# Side-chain replacements in a nanobody against a carrier domain-containing protein

The target is a carrier domain-containing protein from Bacillota.

Target sequence: MTIREAILQKIRGYQFVSAPVTGKSNLYTDLGFDSLSFVGLLFQIEEEYGITFGIMEMELCLQVDNLIAMTERKVREQDGNHD

Starting nanobody, numbered sequentially along its chain: QVQLQESGGGLVMTGGSLRLSCAVSGRTSSLDAVAWFRQAPGKEREFVSGMFWIMGSTYSADSVKDRFTISRDKTKNTVYLQMNSLKPEDTAVYYCAAGELSTVRGFIKPEAYDYWGQGTQVTVSS

Modelled complex:
């Protein structure tokens, strides 16, 4: 499963998410996330992929495409440093 | 450069409520977060609830998220922790902490926080 598919699946798994999830969706304004669920989602992604989000990246991650791209980049950088 | 002063702790019965206050003073413009931690005897300091200072976003530990609410009064520069439905396992010294974080993960880690209050005791009896 791609990182994109995995992140979309995680977002769709939240019980309050009823609208279609697209790459253009904003977690707060389009999908009903609040602070607790947003920070929780970031922690869940960090745990799964062994990556770390910076404080300055946090607001960008409210848009689904940005969250996915940031995760992909960080995983790629991690793989490029090790086998 | 940042000073924190907790107040509002005390003895309360199971099911009761308390509101903790943390007065924040000094150079607060560079802070990324203010959070509450707690430490029970023989245990490590653990994250309770916190606020990202600029975004205003809040986050609480799973064990308290349904019962504790963090808020801020910008006019008094004071952060509050409203604790409802208290249980004996909530008994601990509660600390207010402030920090210039680098990562989102640091938000829940005591070692990421630069400034600490002296703590206020909360005791929940049955």
């Amino acid at each position: 499963m791609t990182i994109r598919e995995a992140i979309l699946q995680k977002i769709r798994g939240y019980q309050f998410v009823s609208a279609p999830v697209t790459g253009k969706s904003n977690l707060y304004t389009d999908l009903g996330f609040d602070s607790l669920s947003f920070v929780g989602l970031l922690f869940q992604i960090e745990e799964e992929y062994g990556i770390t989000f910076g404080i300055m990246e946090m607001e960008l991650c409210l848009q689904v495409d940005n969250l996915i791209a940031m995760t992909e980049r960080k995983v790629r950088e991690q793989d490029g440093n090790h086998d | 450069q940042v000073q924190l002063q907790e107040s509002g702790g005390g003895l309360v019965m199971t099911g009761g409520s308390l509101r903790l206050s943390c007065a924040v003073s000094g150079r607060t413009s560079s802070l990324d977060a203010v959070a509450w931690f707690r430490q029970a005897p023989g245990k490590e300091r653990e994250f309770v609830s916190g606020m990202f200072w600029i975004m205003g976003s809040t986050y609480s530990a799973d064990s308290v998220k349904d019962r504790f609410t963090i808020s801020r009064d910008k006019t008094k520069n004071t952060v509050y922790l409203q604790m409802n439905s208290l249980k004996p396992e909530d008994t601990a010294v509660y600390y207010c902490a402030a920090g210039e974080l680098s990562t989102v993960r640091g938000f829940i880690k005591p070692e990421a926080y630069d400034y600490w209050g002296q703590g206020t005791q909360v005791t929940v009896s049955s």

All structures and outcomes here come from comparing computer predictions, not from measurements.

## Y59D + S102T

In the binder, Y59 of CDR2 lies against the target's helical residues L36, V39 and F43, while S102 of CDR3 shares a backbone hydrogen bond with target I55. Predicted binding is weaker for this mutant, so the starting design remains the running best.

T102 preserves the hydrogen bond, but D59 reaches only L36. Binder L101 loses target I55, and binder V104 trades target F43 for L42. A short, charged aspartate probably suits this hydrophobic patch poorly, although neither replacement is isolated.

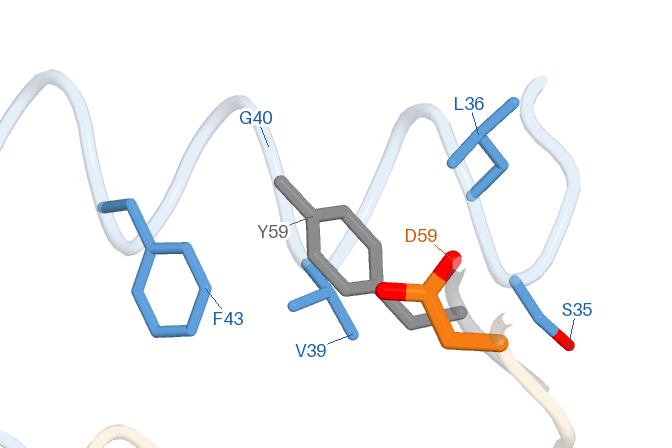
Y59D beside target L36, V39 and F43, with the old side chain gray, the new one orange and target residues blue. These views use one predicted model apiece and draw its polar contacts as dashes; the discussion ignores those that don't recur across predictions.

## T103S + V104F

In CDR3, T103 touches target T52, and V104 nestles among target F43, F53, I55 and M58 while pairing its backbone with that of F53. The mutant is expected to be a much weaker binder and is set aside.

No reliable bound arrangement emerges. A phenyl ring may be too large for the space that valine fills, but the methyl group lost at position 103 could also matter.

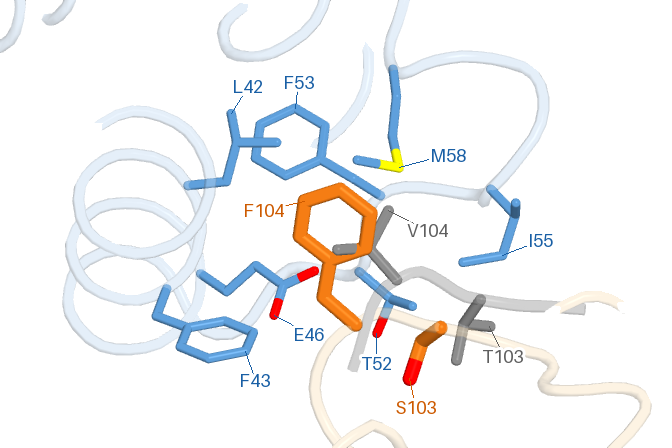
T103S + V104F with target F43, T52, F53, I55 and M58.

## S57F

Binder S57, in CDR2, forms a hydrogen bond with target Y28. With phenylalanine here, predicted binding is essentially unchanged, and the running best keeps serine.

The ring meets target Y28, S35, F38 and L62. Its added packing may roughly offset the lost hydrogen bond.

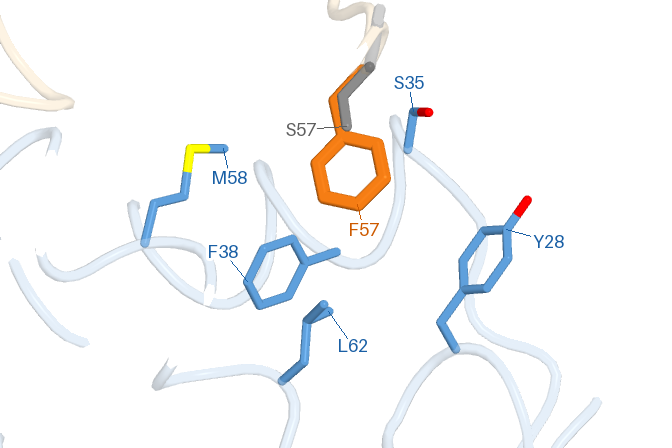
S57F among target Y28, S35, F38 and L62.

## Y59V + R105K

Binder Y59 covers target L36, V39 and F43. R105, in CDR3, rests on target F43, hydrogen-bonds to its backbone and forms a salt bridge with target E46. Together the replacements are computed to be highly unfavorable, and neither is kept.

The complex is too uncertain for contacts to be assigned. Valine lacks the reach of tyrosine, and lysine retains the charge of arginine without its flat, hydrogen-bonding guanidinium group, so either could be responsible.

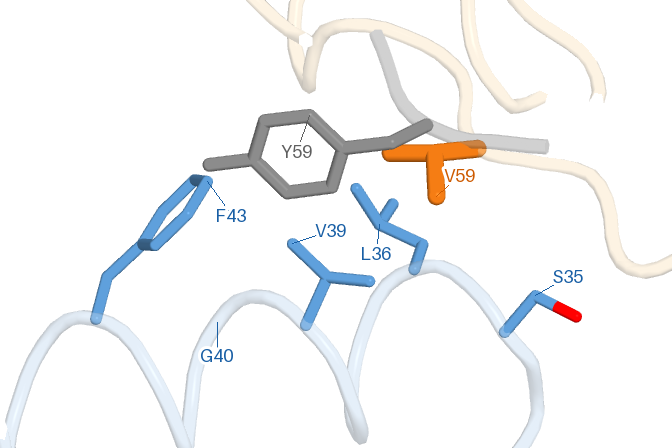
Y59V near target L36, V39 and F43.

## M55L

The binder's M55 sits in CDR2, against target M58. The leucine mutant is expected to be a weaker binder, so methionine stays.

L55 still touches M58 and also meets target E59, so lost contacts do not explain the result. Perhaps a branched side chain adapts to this surface less easily than flexible methionine.

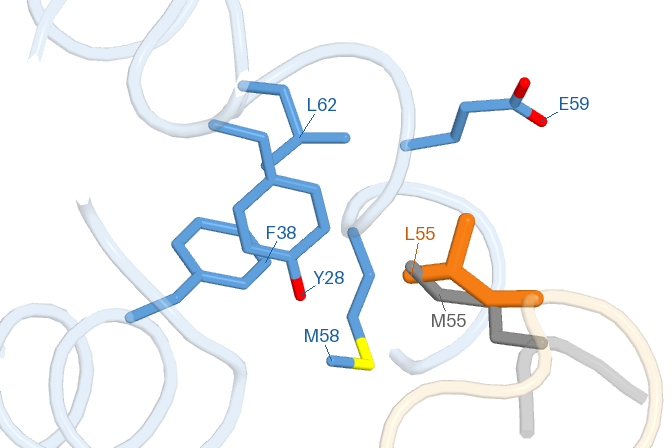
M55L with target M58, E59 and L62.

## M55L + S102V

This mutant alters both M55, the binder's contact with target M58, and S102, whose backbone bonds to that of target I55. Predicted binding is far weaker, and the running best is unchanged.

The binder has no dependable placement on the target. Since M55L alone costs less, valine appears to add to the penalty, possibly because its branching crowds the paired backbones.

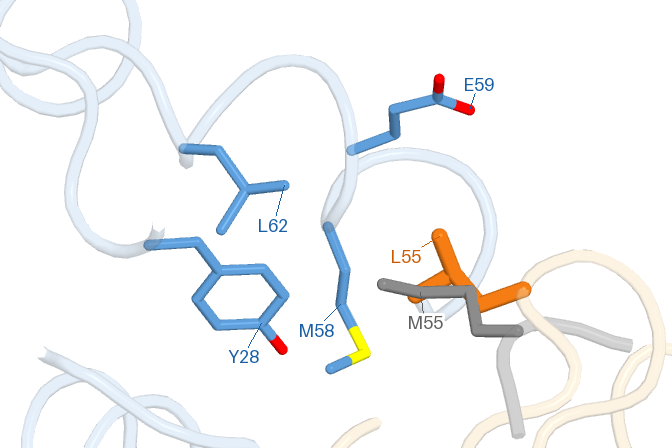
M55L beside target Y28, M58, E59 and L62.

## F52T + T58W

Within CDR2, F52 contacts target V39, I55 and M58, and T58 makes a backbone hydrogen bond to target S35. The pair of replacements is computed to be unfavorable and is dropped.

W58 leans on S35, while T52 only grazes I55. Binder S57 also loses its bond to target Y28, and binder L101 its contact with I55. Removing the ring at position 52 plausibly leaves hydrophobic surface uncovered, though the tryptophan's share is unknown.

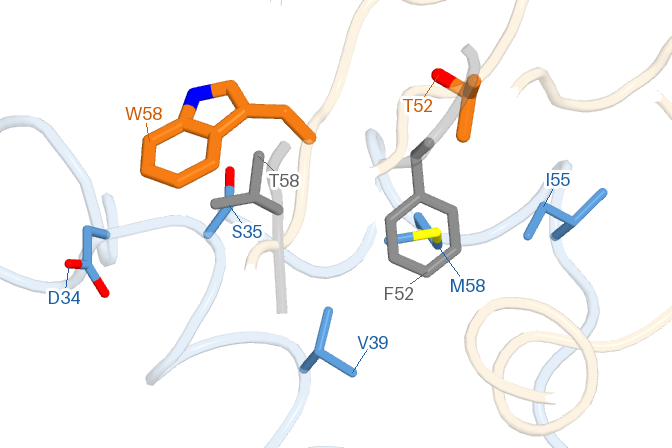
F52T + T58W with target S35, V39, I55 and M58.

## T103L

Binder T103 lies against T52 in a target loop. Predicted binding is weaker with leucine, which is not carried forward.

L103 maintains the contact with T52, but nearby binder L101 no longer reaches target I55. The larger side chain may shift this stretch of CDR3.

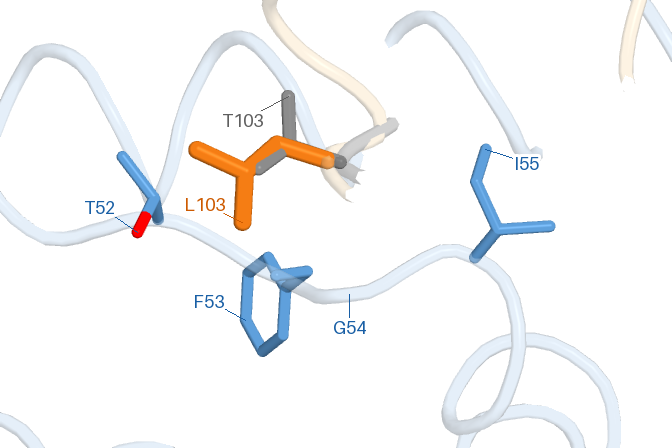
T103L along target T52, F53, G54 and I55.

## Y59V

Here valine replaces binder Y59, which spans target L36, V39 and F43, with no accompanying change. This mutant is expected to be a far weaker binder, and tyrosine is retained.

No trustworthy binding geometry is found. Y59V is thus sufficient to account for the outcome of Y59V + R105K, leaving the effect of lysine unresolved. Hydrophobicity alone seems inadequate here: the position probably needs the length and broad face of the ring.

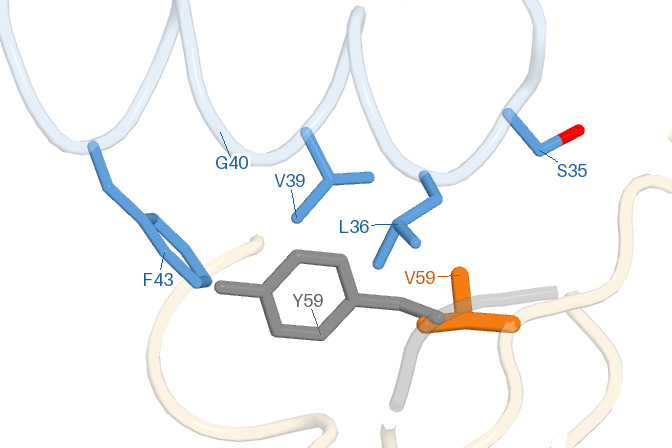
Y59V facing target S35, L36, V39, G40 and F43.

## V104T

Binder V104 is surrounded by target F43, F53, I55 and M58, and threonine offers nearly the same shape with a hydroxyl in place of a methyl. The replacement is computed to be strongly unfavorable, so valine remains.

The prediction does not settle on a credible complex. The likely cost is burial of a polar group among nonpolar side chains. Together with T103S + V104F, this suggests a site sensitive to polarity and perhaps to size.

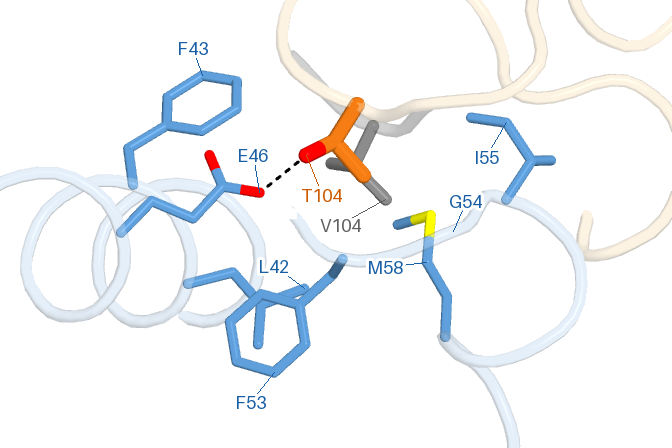
V104T amid target F43, F53, I55 and M58.

## S57P

Proline takes the place of binder S57, the hydrogen-bond partner of target Y28. Predicted binding is weaker, and the running best stands.

P57 touches target S35 instead, and binder F52 loses target V39. Proline gives up the hydrogen bond without the broad packing of phenylalanine, and its rigid backbone may also distort CDR2.

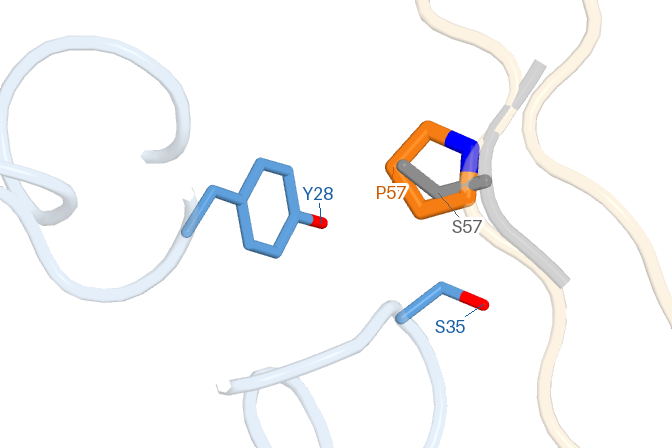
S57P near target Y28 and S35.

## T103V

Binder T103, which contacts target T52, exchanges its hydroxyl for a methyl. The result is expected to be a weaker binder and is not adopted.

V103 makes only glancing contact with target F53, G54 and I55. Because both leucine and the similarly sized valine fall short, threonine's polarity probably matters, although no hydrogen bond from it to the target is seen.

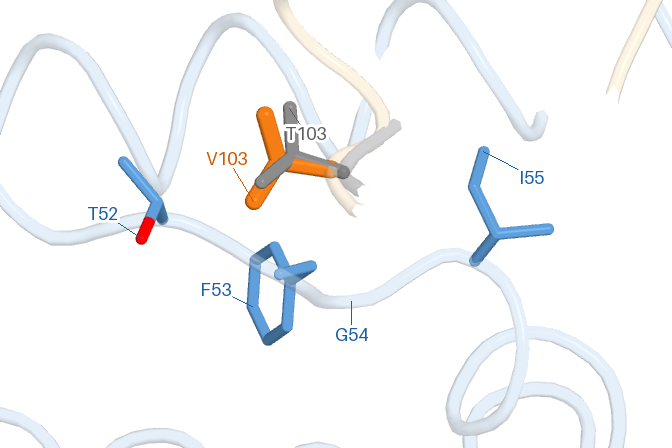
T103V beside target T52, F53, G54 and I55.

## T58Y + S102G

Both binder residues take part in backbone hydrogen bonds, T58 with target S35 and S102 with target I55. Predicted binding is stronger, and this mutant becomes the running best.

Y58 lies against S35, and G102 keeps the bond to I55. The ring may add useful packing, while glycine may ease the close approach of the backbones, consistent with the poorer showing of mutants carrying threonine or valine at 102. Neither replacement can be credited alone.

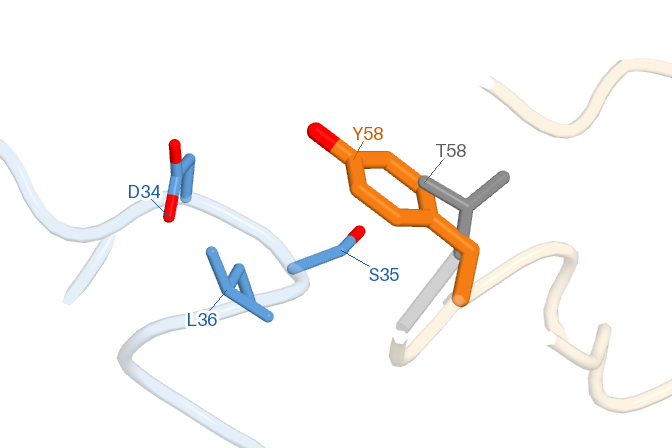
T58Y with target D34, S35 and L36.

## F52Q

In the new running best, glutamine replaces binder F52, whose ring bridges target V39, I55 and M58. The change is computed to be very unfavorable and is discarded.

Q52 touches I55 and hydrogen-bonds to its backbone. Binder R105 gains a salt bridge to target E47, and binder F107 reaches I55, but binder M55 loses target M58 and L62, and binder S57 releases target Y28. As with threonine at 52, a polar side chain seems unable to substitute for a ring that helps seat CDR2.

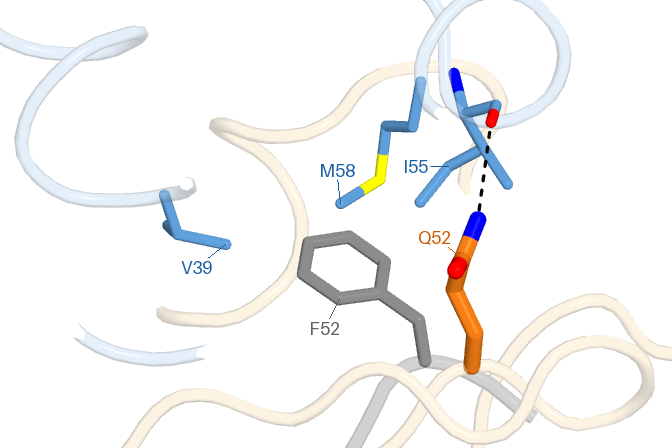
F52Q against target V39, I55 and M58.

## S57F with T58Y + S102G in place

Binder S57 still hydrogen-bonds to target Y28 when phenylalanine is tried in this background. The mutant is expected to be a stronger binder and takes over as the running best.

F57 contacts target Y28, F38, M58, E59 and L62, while binder M55 gives up M58, E59 and L62. Binder Y58 gains a backbone hydrogen bond to target S35. The earlier replacements may let the ring settle differently, which would explain why a previously neutral change now helps.

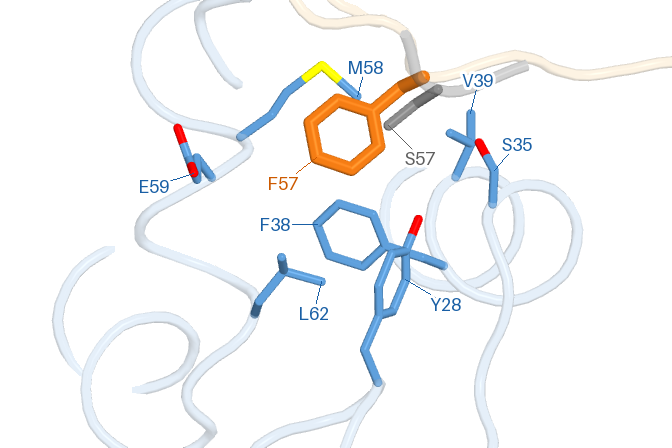
S57F among target Y28, F38, M58, E59 and L62.

## F107L

Binder F107, in CDR3, only brushes target F43. Leucine is computed to be favorable here and joins the running best.

L107 has no persistent contact with the target, so the benefit is probably indirect. Binder R105 leaves the backbone of target I51 to lie against target F43, bond to its backbone and pair with target E46. Binder F52 loses target V39, and binder V104 loses E46. The smaller side chain may give the arginine room to sit better.

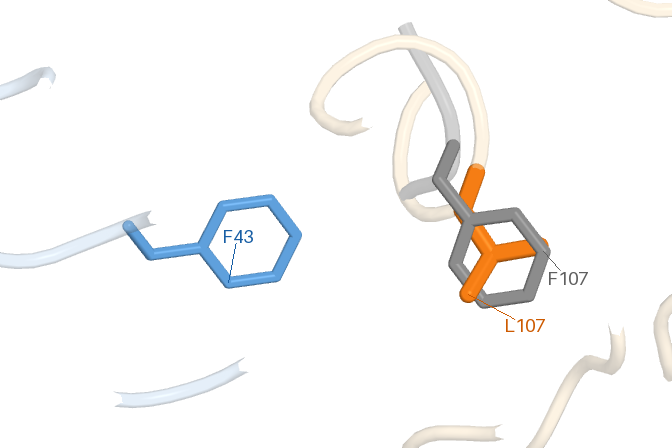
F107L near target F43.

## S57F + T58Y + S102G + F107L

The best design overall carries these four replacements. Its predicted binding is far stronger than that of the starting nanobody, and its interface is modelled with confidence.

Final sequence: QVQLQESGGGLVMTGGSLRLSCAVSGRTSSLDAVAWFRQAPGKEREFVSGMFWIMGFYYSADSVKDRFTISRDKTKNTVYLQMNSLKPEDTAVYYCAAGELGTVRGLIKPEAYDYWGQGTQVTVSS

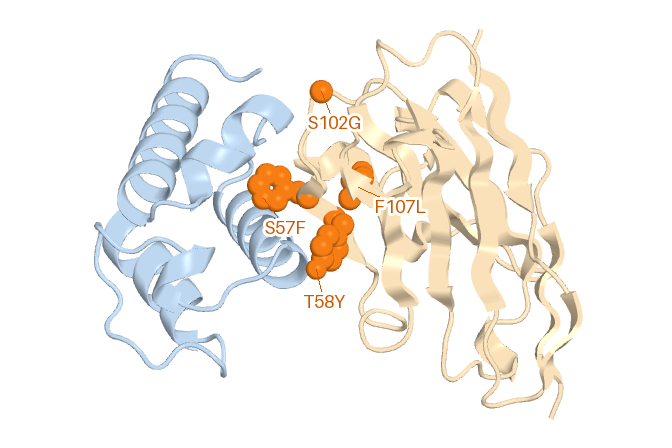
The final complex, with the target pale blue, the binder pale orange and the side chains that differ from the start as orange spheres.

The predictions favor a binder that covers the target's hydrophobic helical surface with aromatic CDR2 residues: F52 on target I55 and M58, Y59 across target L36 to F43, and F57 against target Y28, F38 and L62. F57 helps only in the background containing Y58, which rests on target S35 and L36, and G102.

In CDR3, they favor backbone pairing of G102 with target I55 and of V104 with target F53, a compact nonpolar side chain at 104, and threonine at 103. Binder R105 supplies salt bridges to target E46 and E47 and joins binder I108 against target F43, while leucine is preferred to phenylalanine at 107.

The predictions argue against small or polar substitutes for the rings at binder positions 52 and 59, a hydroxyl at 104, leucine or valine at 103, proline at 57 and leucine at 55. Bulk at 104 and branching at 102 also look unfavorable, although that evidence comes only from paired replacements.